# A nanobody at the surface of Cas2

The starting design was a 119-residue nanobody (VHH) modelled against the bacterial CRISPR-associated endonuclease Cas2, with all three CDR loops touching the target. Structures and binding effects alike were computed rather than measured, with each design judged by a model's score for its interface.

Target sequence: MLLLISYDLSKPGRDYSTLHQAIQRVGTWWHCLESVWIVETNRQAIDVRDEIKKYIDANDKLVVLRVGGGWGTYNLDNDCNRWLETRM

Starting nanobody: QVQLVESGGGLVQAGGSLRLSCTASGRTSNILSMAWFRQAPGKEREFLATVRWRSGSTYYMDSVKGRFTISRDKGKNTVYLQMDSLKPEDTAVYYCTAMRLGPYGEQYWGQGTQVTVSS

Numbering runs sequentially along each chain, not by an antibody scheme. Residues belong to the nanobody unless marked as the target's.

CDR3 lay along the target's W30–L33 loop segment and reached the helices on either side, at target H20 and Q24 and at target D79, C80 and W83. CDR1 met target E34 and D77. CDR2 and framework residue F47 covered the target's P12–D15 loop, with CDR2 also reaching target E34. Each step below made one or two substitutions in the running best and was compared with it.

## CDR2 and the middle of CDR3

Step 1 was R52S in CDR2. The arginine had formed a salt bridge with target E34 and a hydrogen bond to the backbone of target P12. Computed binding stayed about level, and the starting design remained the running best. Serine made no steady contact, while Y59 lost target G13 and P103 lost target W30. The contacts do not explain why these losses cost so little.

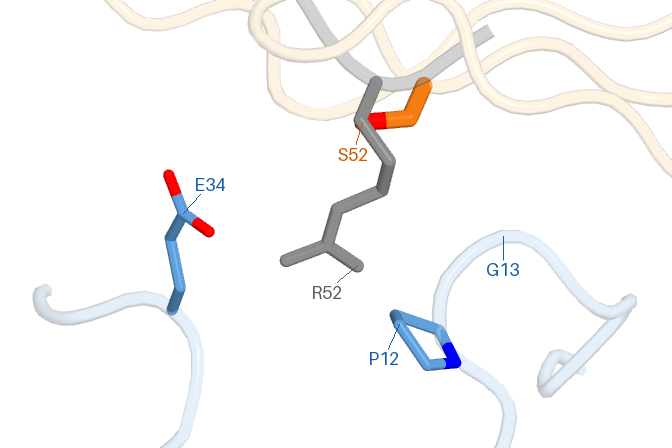
R52S near target P12, G13 and E34, with the old side chain gray, the new one orange and target residues blue. Here and below, any dashes link polar atoms that lie close in one sampled model; some don't hold up in repeat predictions, and the text doesn't count them.

Step 2, G102E, changed a CDR3 glycine whose backbone was hydrogen-bonded to that of target H31. The score hardly distinguished the two designs, and glycine stayed. Glutamate preserved the bond, with some contacts rearranged elsewhere. Because a main-chain bond needs no particular side chain, it can survive a substitution as long as the loop holds its shape.

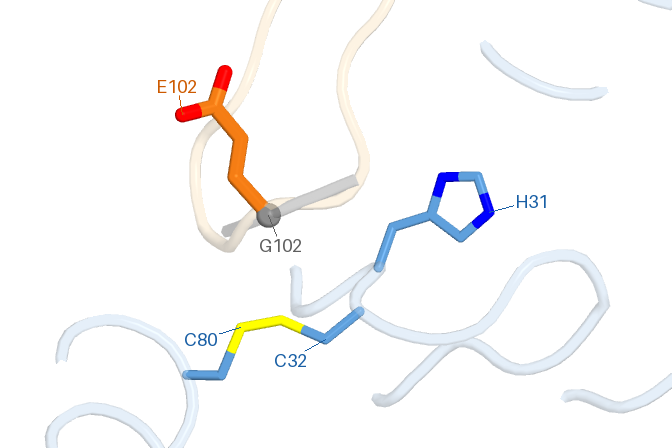
G102E beside target H31, C32 and C80.

In step 3, Y104N replaced a CDR3 tyrosine that rested against target D79. Computed binding went up, and the variant became the running best. Asparagine hydrogen-bonded to the backbone of target W29 through both its main chain and its side chain, although P103 lost its contact with target W30. A small amide probably suited this exposed backbone better than an aromatic ring suited the nearby carboxylate.

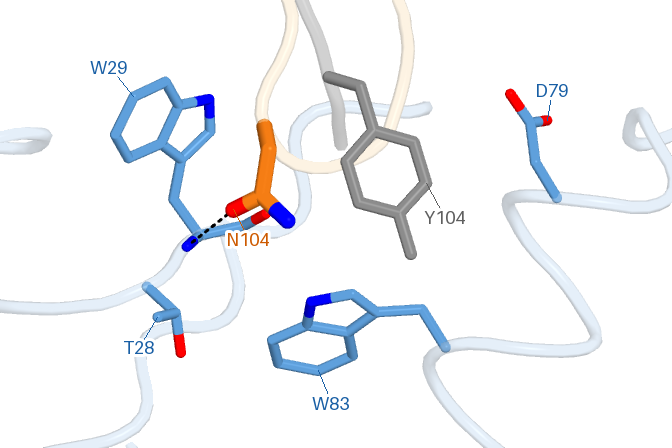
Y104N with target T28, W29, D79 and W83.

Step 4 combined R54Y/Y59S in CDR2. R54 had only grazed target E34, whereas Y59 lay against target G13 and R14. The pair was inferior by the score and was dropped. The model could not place this variant with confidence, so its contacts are unknown. Losing the tyrosine's broad packing surface is a plausible cause, but neither substitution was tested alone.

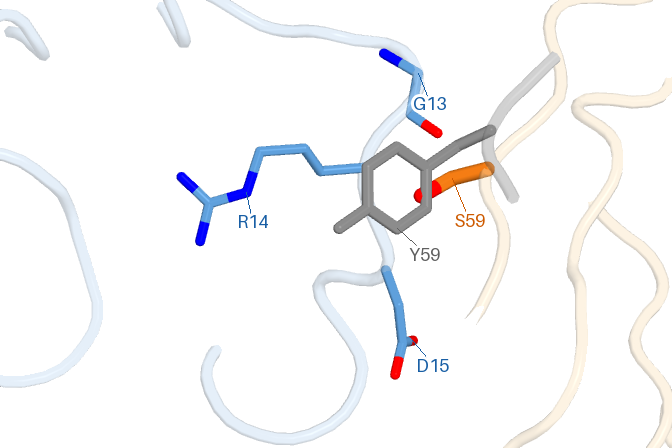
Y59S at target G13, R14 and D15.

## The acidic patch and the span of CDR3

Step 5 tested R27H in CDR1, where arginine formed salt bridges with target D77 and D79. Computed binding went down, so arginine stayed. Histidine found no steady partner. Being shorter and mostly uncharged at neutral pH, it probably could supply neither the reach nor the charge for this acidic patch.

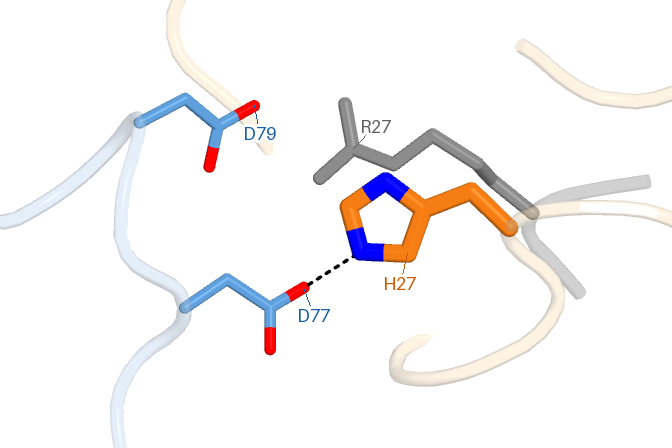
R27H facing target D77 and D79.

Step 6 introduced G105S/E106P in CDR3. G105 brushed target W29, and E106, which had begun with hydrogen bonds to target H20 and Q24, no longer had a steady contact. This design was superior by the score and was carried forward. S105 lightly touched target Q24 and W29, and P106 grazed target W29, too little to explain the gain. Removing a flexible glycine and adding a proline may have steadied the loop, and removing a negative charge may also have helped.

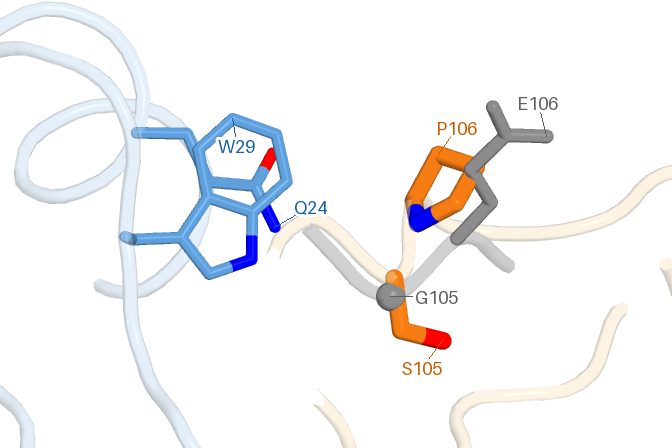
G105S/E106P near target Q24 and W29.

In step 7, P103Y altered the proline nestled against target D79, C80 and W83. Computed binding fell sharply, and the substitution was discarded. No reliable pose emerged. Tyrosine was probably too large for the site, and it also lacked proline's restraint on the backbone.

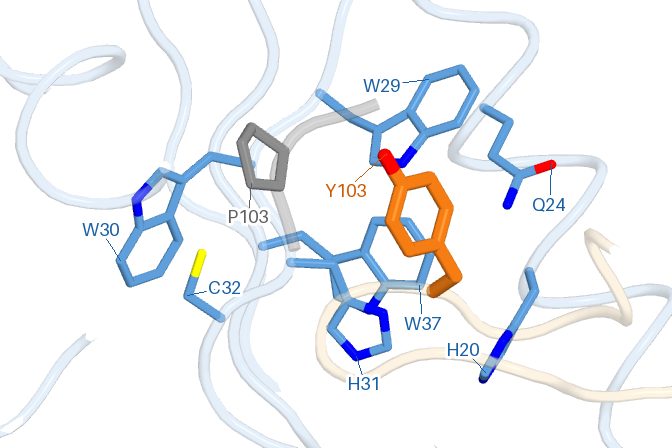
P103Y laid onto the earlier design's pose, with target H20, Q24, W29, W30, H31, C32 and W37.

Step 8 was R27K, at an arginine that now paired with target D79 alone. The result was essentially a tie, leaving the running best as it was. Lysine kept the salt bridge. Read alongside histidine, this suggests that position 27 needed a long, positively charged side chain, with either arginine or lysine serving.

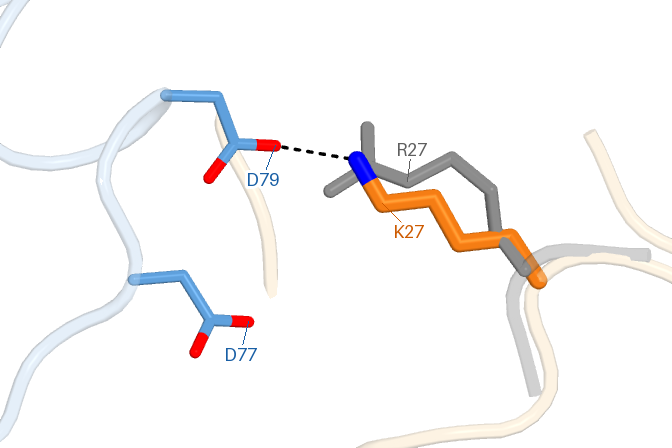
R27K facing target D77 and D79.

Step 9 joined N30Y/P106A. N30 in CDR1 had hydrogen-bonded to target D77, and P106 had skimmed target W29. The variant proved inferior by the score and was set aside. Y30 packed against target D77 without the hydrogen bond, while A106 made only glancing contact with target Q24 and W29. The lost bond, a looser CDR3 or both could account for the decline.

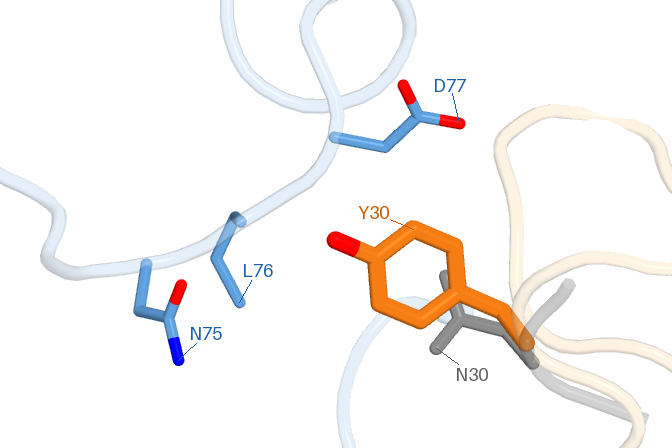
N30Y beside target N75, L76 and D77.

## The target's H31–E34 segment and H20 helix

Step 10 made R27K/L101I. R27 had its salt bridge to target D79, and L101 in CDR3 lay across target H31, C32, L33 and E34. Computed binding went down steeply, and neither substitution was kept. K27 retained the bridge, but I101 reached only target C32 and E34. Since R27K alone had been neutral in the same design, L101I was the likely cause. Isoleucine is as hydrophobic as leucine but branches closer to the backbone, which apparently fitted this surface poorly.

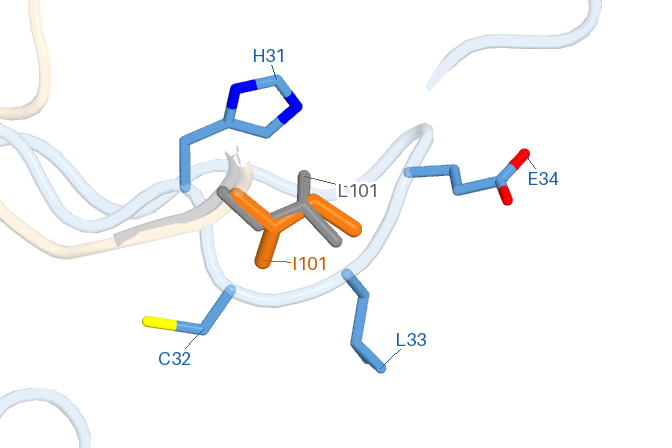
L101I against target H31, C32, L33 and E34.

Step 11 paired S33I/M99E. S33 in CDR1 had no steady contact, and M99 in CDR3 leaned on target H20. Computed binding rose, making this the new running best. E99 kept the packing and added a hydrogen bond to target H20, while I33 just touched the same histidine. A carboxylate is a good acceptor for a histidine NH, and isoleucine may have filled space alongside, but their contributions cannot be separated.

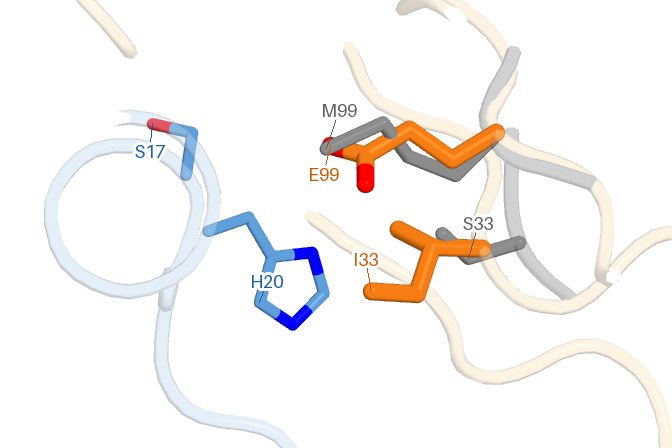
S33I/M99E near target S17 and H20.

In step 12 the substitutions were R52I/L101N. R52 at this stage only skirted target L9, Y16 and E34, while L101 still covered target H31 through E34. The design was far inferior by the score and was abandoned. I52 packed against target G13. N101 hydrogen-bonded to the backbone of target H31 but packed only against target C32. As with isoleucine, the shrunken footprint at 101 is a likely cost, though R52I may have contributed.

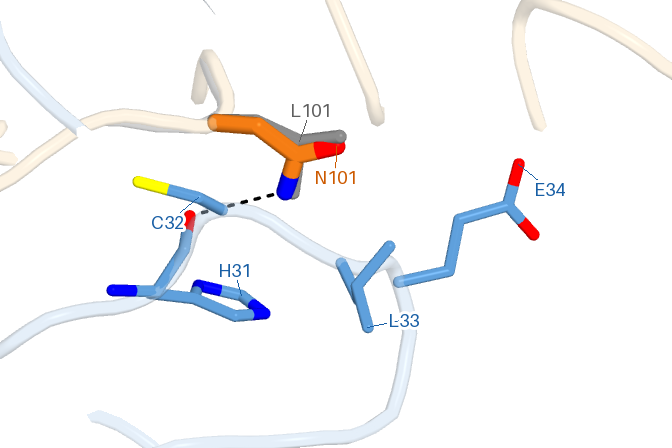
L101N against target H31, C32, L33 and E34.

## CDR3 beside target W29 and D79

Step 13, P103Q, returned to the proline on target D79, C80 and W83. A large drop in computed binding followed, so proline remained. Glutamine still touched target D79 and W83 but missed C80. With both tyrosine and glutamine faring so poorly, the site appeared to favor proline's compact shape, its fixed backbone or both.

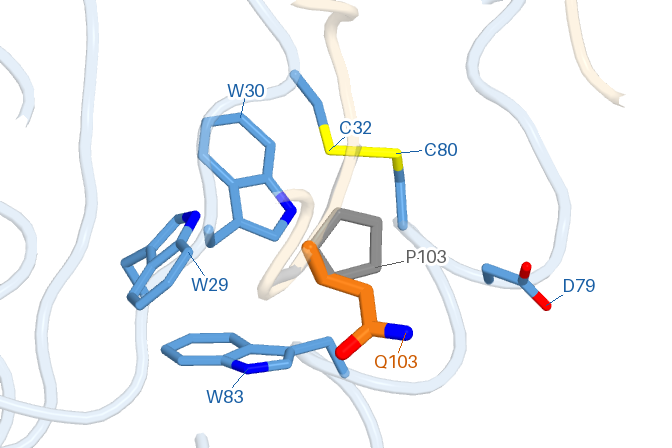
P103Q among target W29, W30, C32, D79, C80 and W83.

Step 14 applied S105G/P106E, restoring the original residues at two positions that lightly touched target W29, with S105 also brushing target Q24. By the score this was far inferior, and the reversal was rejected. G105 still grazed target W29, but E106 sat close to the like-charged target D79. Repulsion and a more flexible loop are both plausible reasons, consistent with step 6.

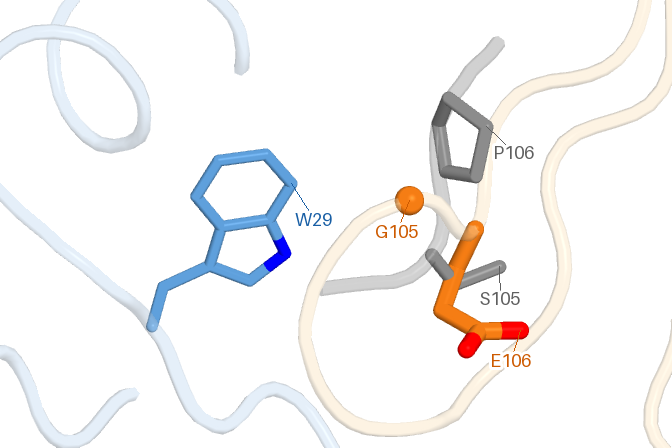
S105G/P106E beside target W29.

Step 15 put G102Y at the glycine bonded to the backbone of target H31. Computed binding declined, and glycine was retained. Tyrosine kept the backbone bond and both packed against and hydrogen-bonded to target D79, but R100 lost its salt bridge with target D77. Glutamate had been tolerated here earlier, so the difficulty was probably the bulky ring disturbing its neighbors. New contacts need not mean a better interface.

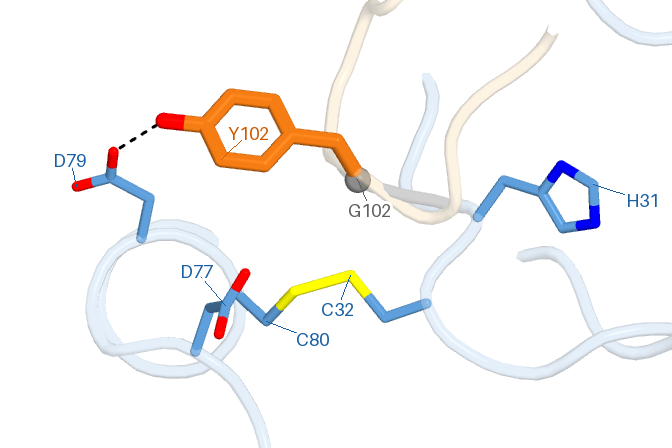
G102Y with target H31, C32, D77, D79 and C80.

Step 16 combined S29T/N104R. S29 in CDR1 had slight contact with target D77, and N104 packed against target W29 while bonding to its backbone through both main chain and side chain. Computed binding was little changed, so the running best stood. T29 had no steady contact. R104 lost the side-chain bond but kept the main-chain bond and the packing, which suggests that asparagine's amide was not essential at this stage.

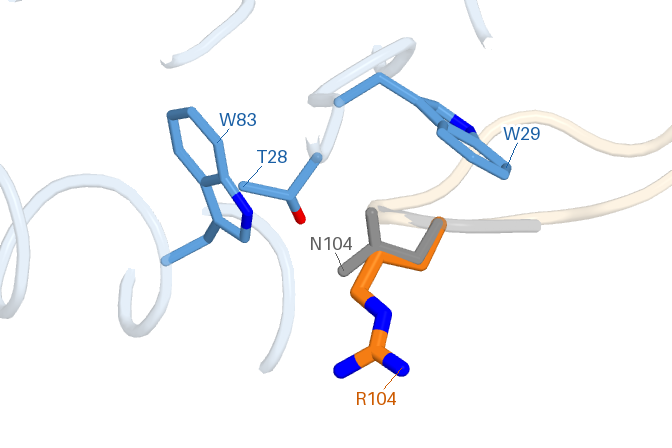
N104R near target T28, W29 and W83.

## The base of CDR3 and the edges of the interface

Step 17 was Q107P, at a CDR3 glutamine that lightly touched target S17 and Q21. The variant was superior by the score and took over as the running best. Proline itself only grazed target Q24, and N104 stopped packing against target W29, but I33, A35 and T50 all gained packing against target Y16. The benefit was probably indirect, with a stiffer loop letting the nanobody settle against that tyrosine.

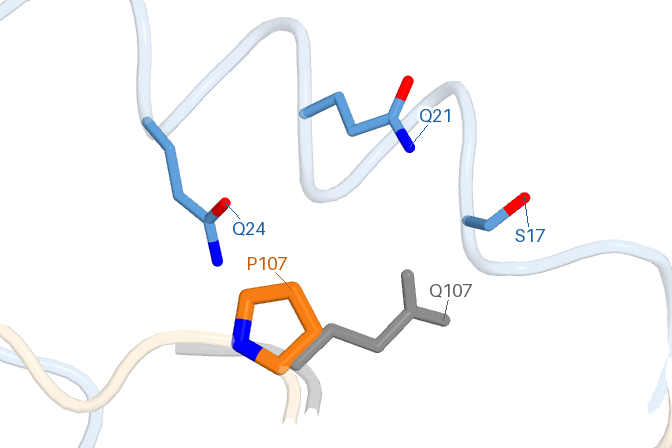
Q107P near target S17, Q21 and Q24.

Step 18 tried R52S/S105Y. R52 now packed against target P12, hydrogen-bonded to its backbone and formed a salt bridge with target E34, while S105 brushed target Q24 and W29. Computed binding went down heavily, and the pair was not adopted. S52 had no steady contact, R54 took up a bridge to target E34, and Y105 hydrogen-bonded to target D79. Meanwhile R27 lost its bridge to target D79, A35 lost target Y16, and N104 lost target T28. The tyrosine may have shifted the interface, but R52S had been neutral only in the starting design and cannot be cleared here.

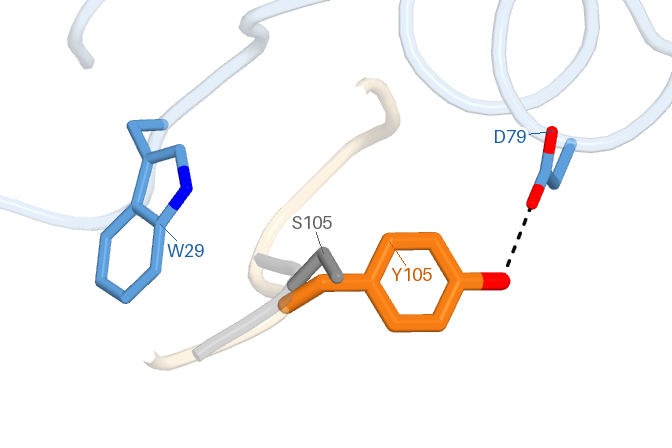
S105Y beside target W29 and D79.

## The whole interface

The best design overall came from step 17 and carried S33I/M99E/Y104N/G105S/E106P/Q107P. It was far superior to the start by the score, and its interface was predicted with confidence.

Final nanobody: QVQLVESGGGLVQAGGSLRLSCTASGRTSNILIMAWFRQAPGKEREFLATVRWRSGSTYYMDSVKGRFTISRDKGKNTVYLQMDSLKPEDTAVYYCTAERLGPNSPPYWGQGTQVTVSS

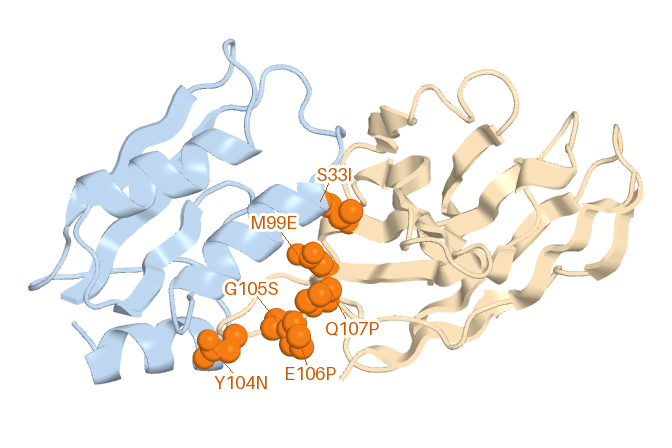
The final complex, with the target pale blue, the nanobody pale orange and the side chains that differ from the start as orange spheres.

The predictions favor a binder anchored by the middle of CDR3: leucine at 101 against target H31 and C32, glycine at 102 bonding to the backbone of target H31, and proline at 103 against target D79, C80 and W83. Position 104 did well when it bonded to the backbone of target W29, as asparagine and arginine both did. Beyond it, the favored residues were serine at 105 and prolines at 106 and 107, probably for loop shape more than direct contact.

Around this core, the predictions favor a long positive side chain at 27 for target D79. With less certainty, since these were changed only in pairs, they favor a hydrogen-bond donor at 30 for target D77, glutamate at 99 for target H20, a hydrophobic residue at 33 for target Y16, and tyrosine at 59 over target G13 and R14. R52 bridged to target E34 in the final design, though its importance remained unsettled.

The predictions argue against replacing L101 or P103, even conservatively in the case of leucine, and against histidine at 27 or a bulky ring at 102. They also suggest caution with tyrosine at 105 and with an acidic residue at 106, close to target D79.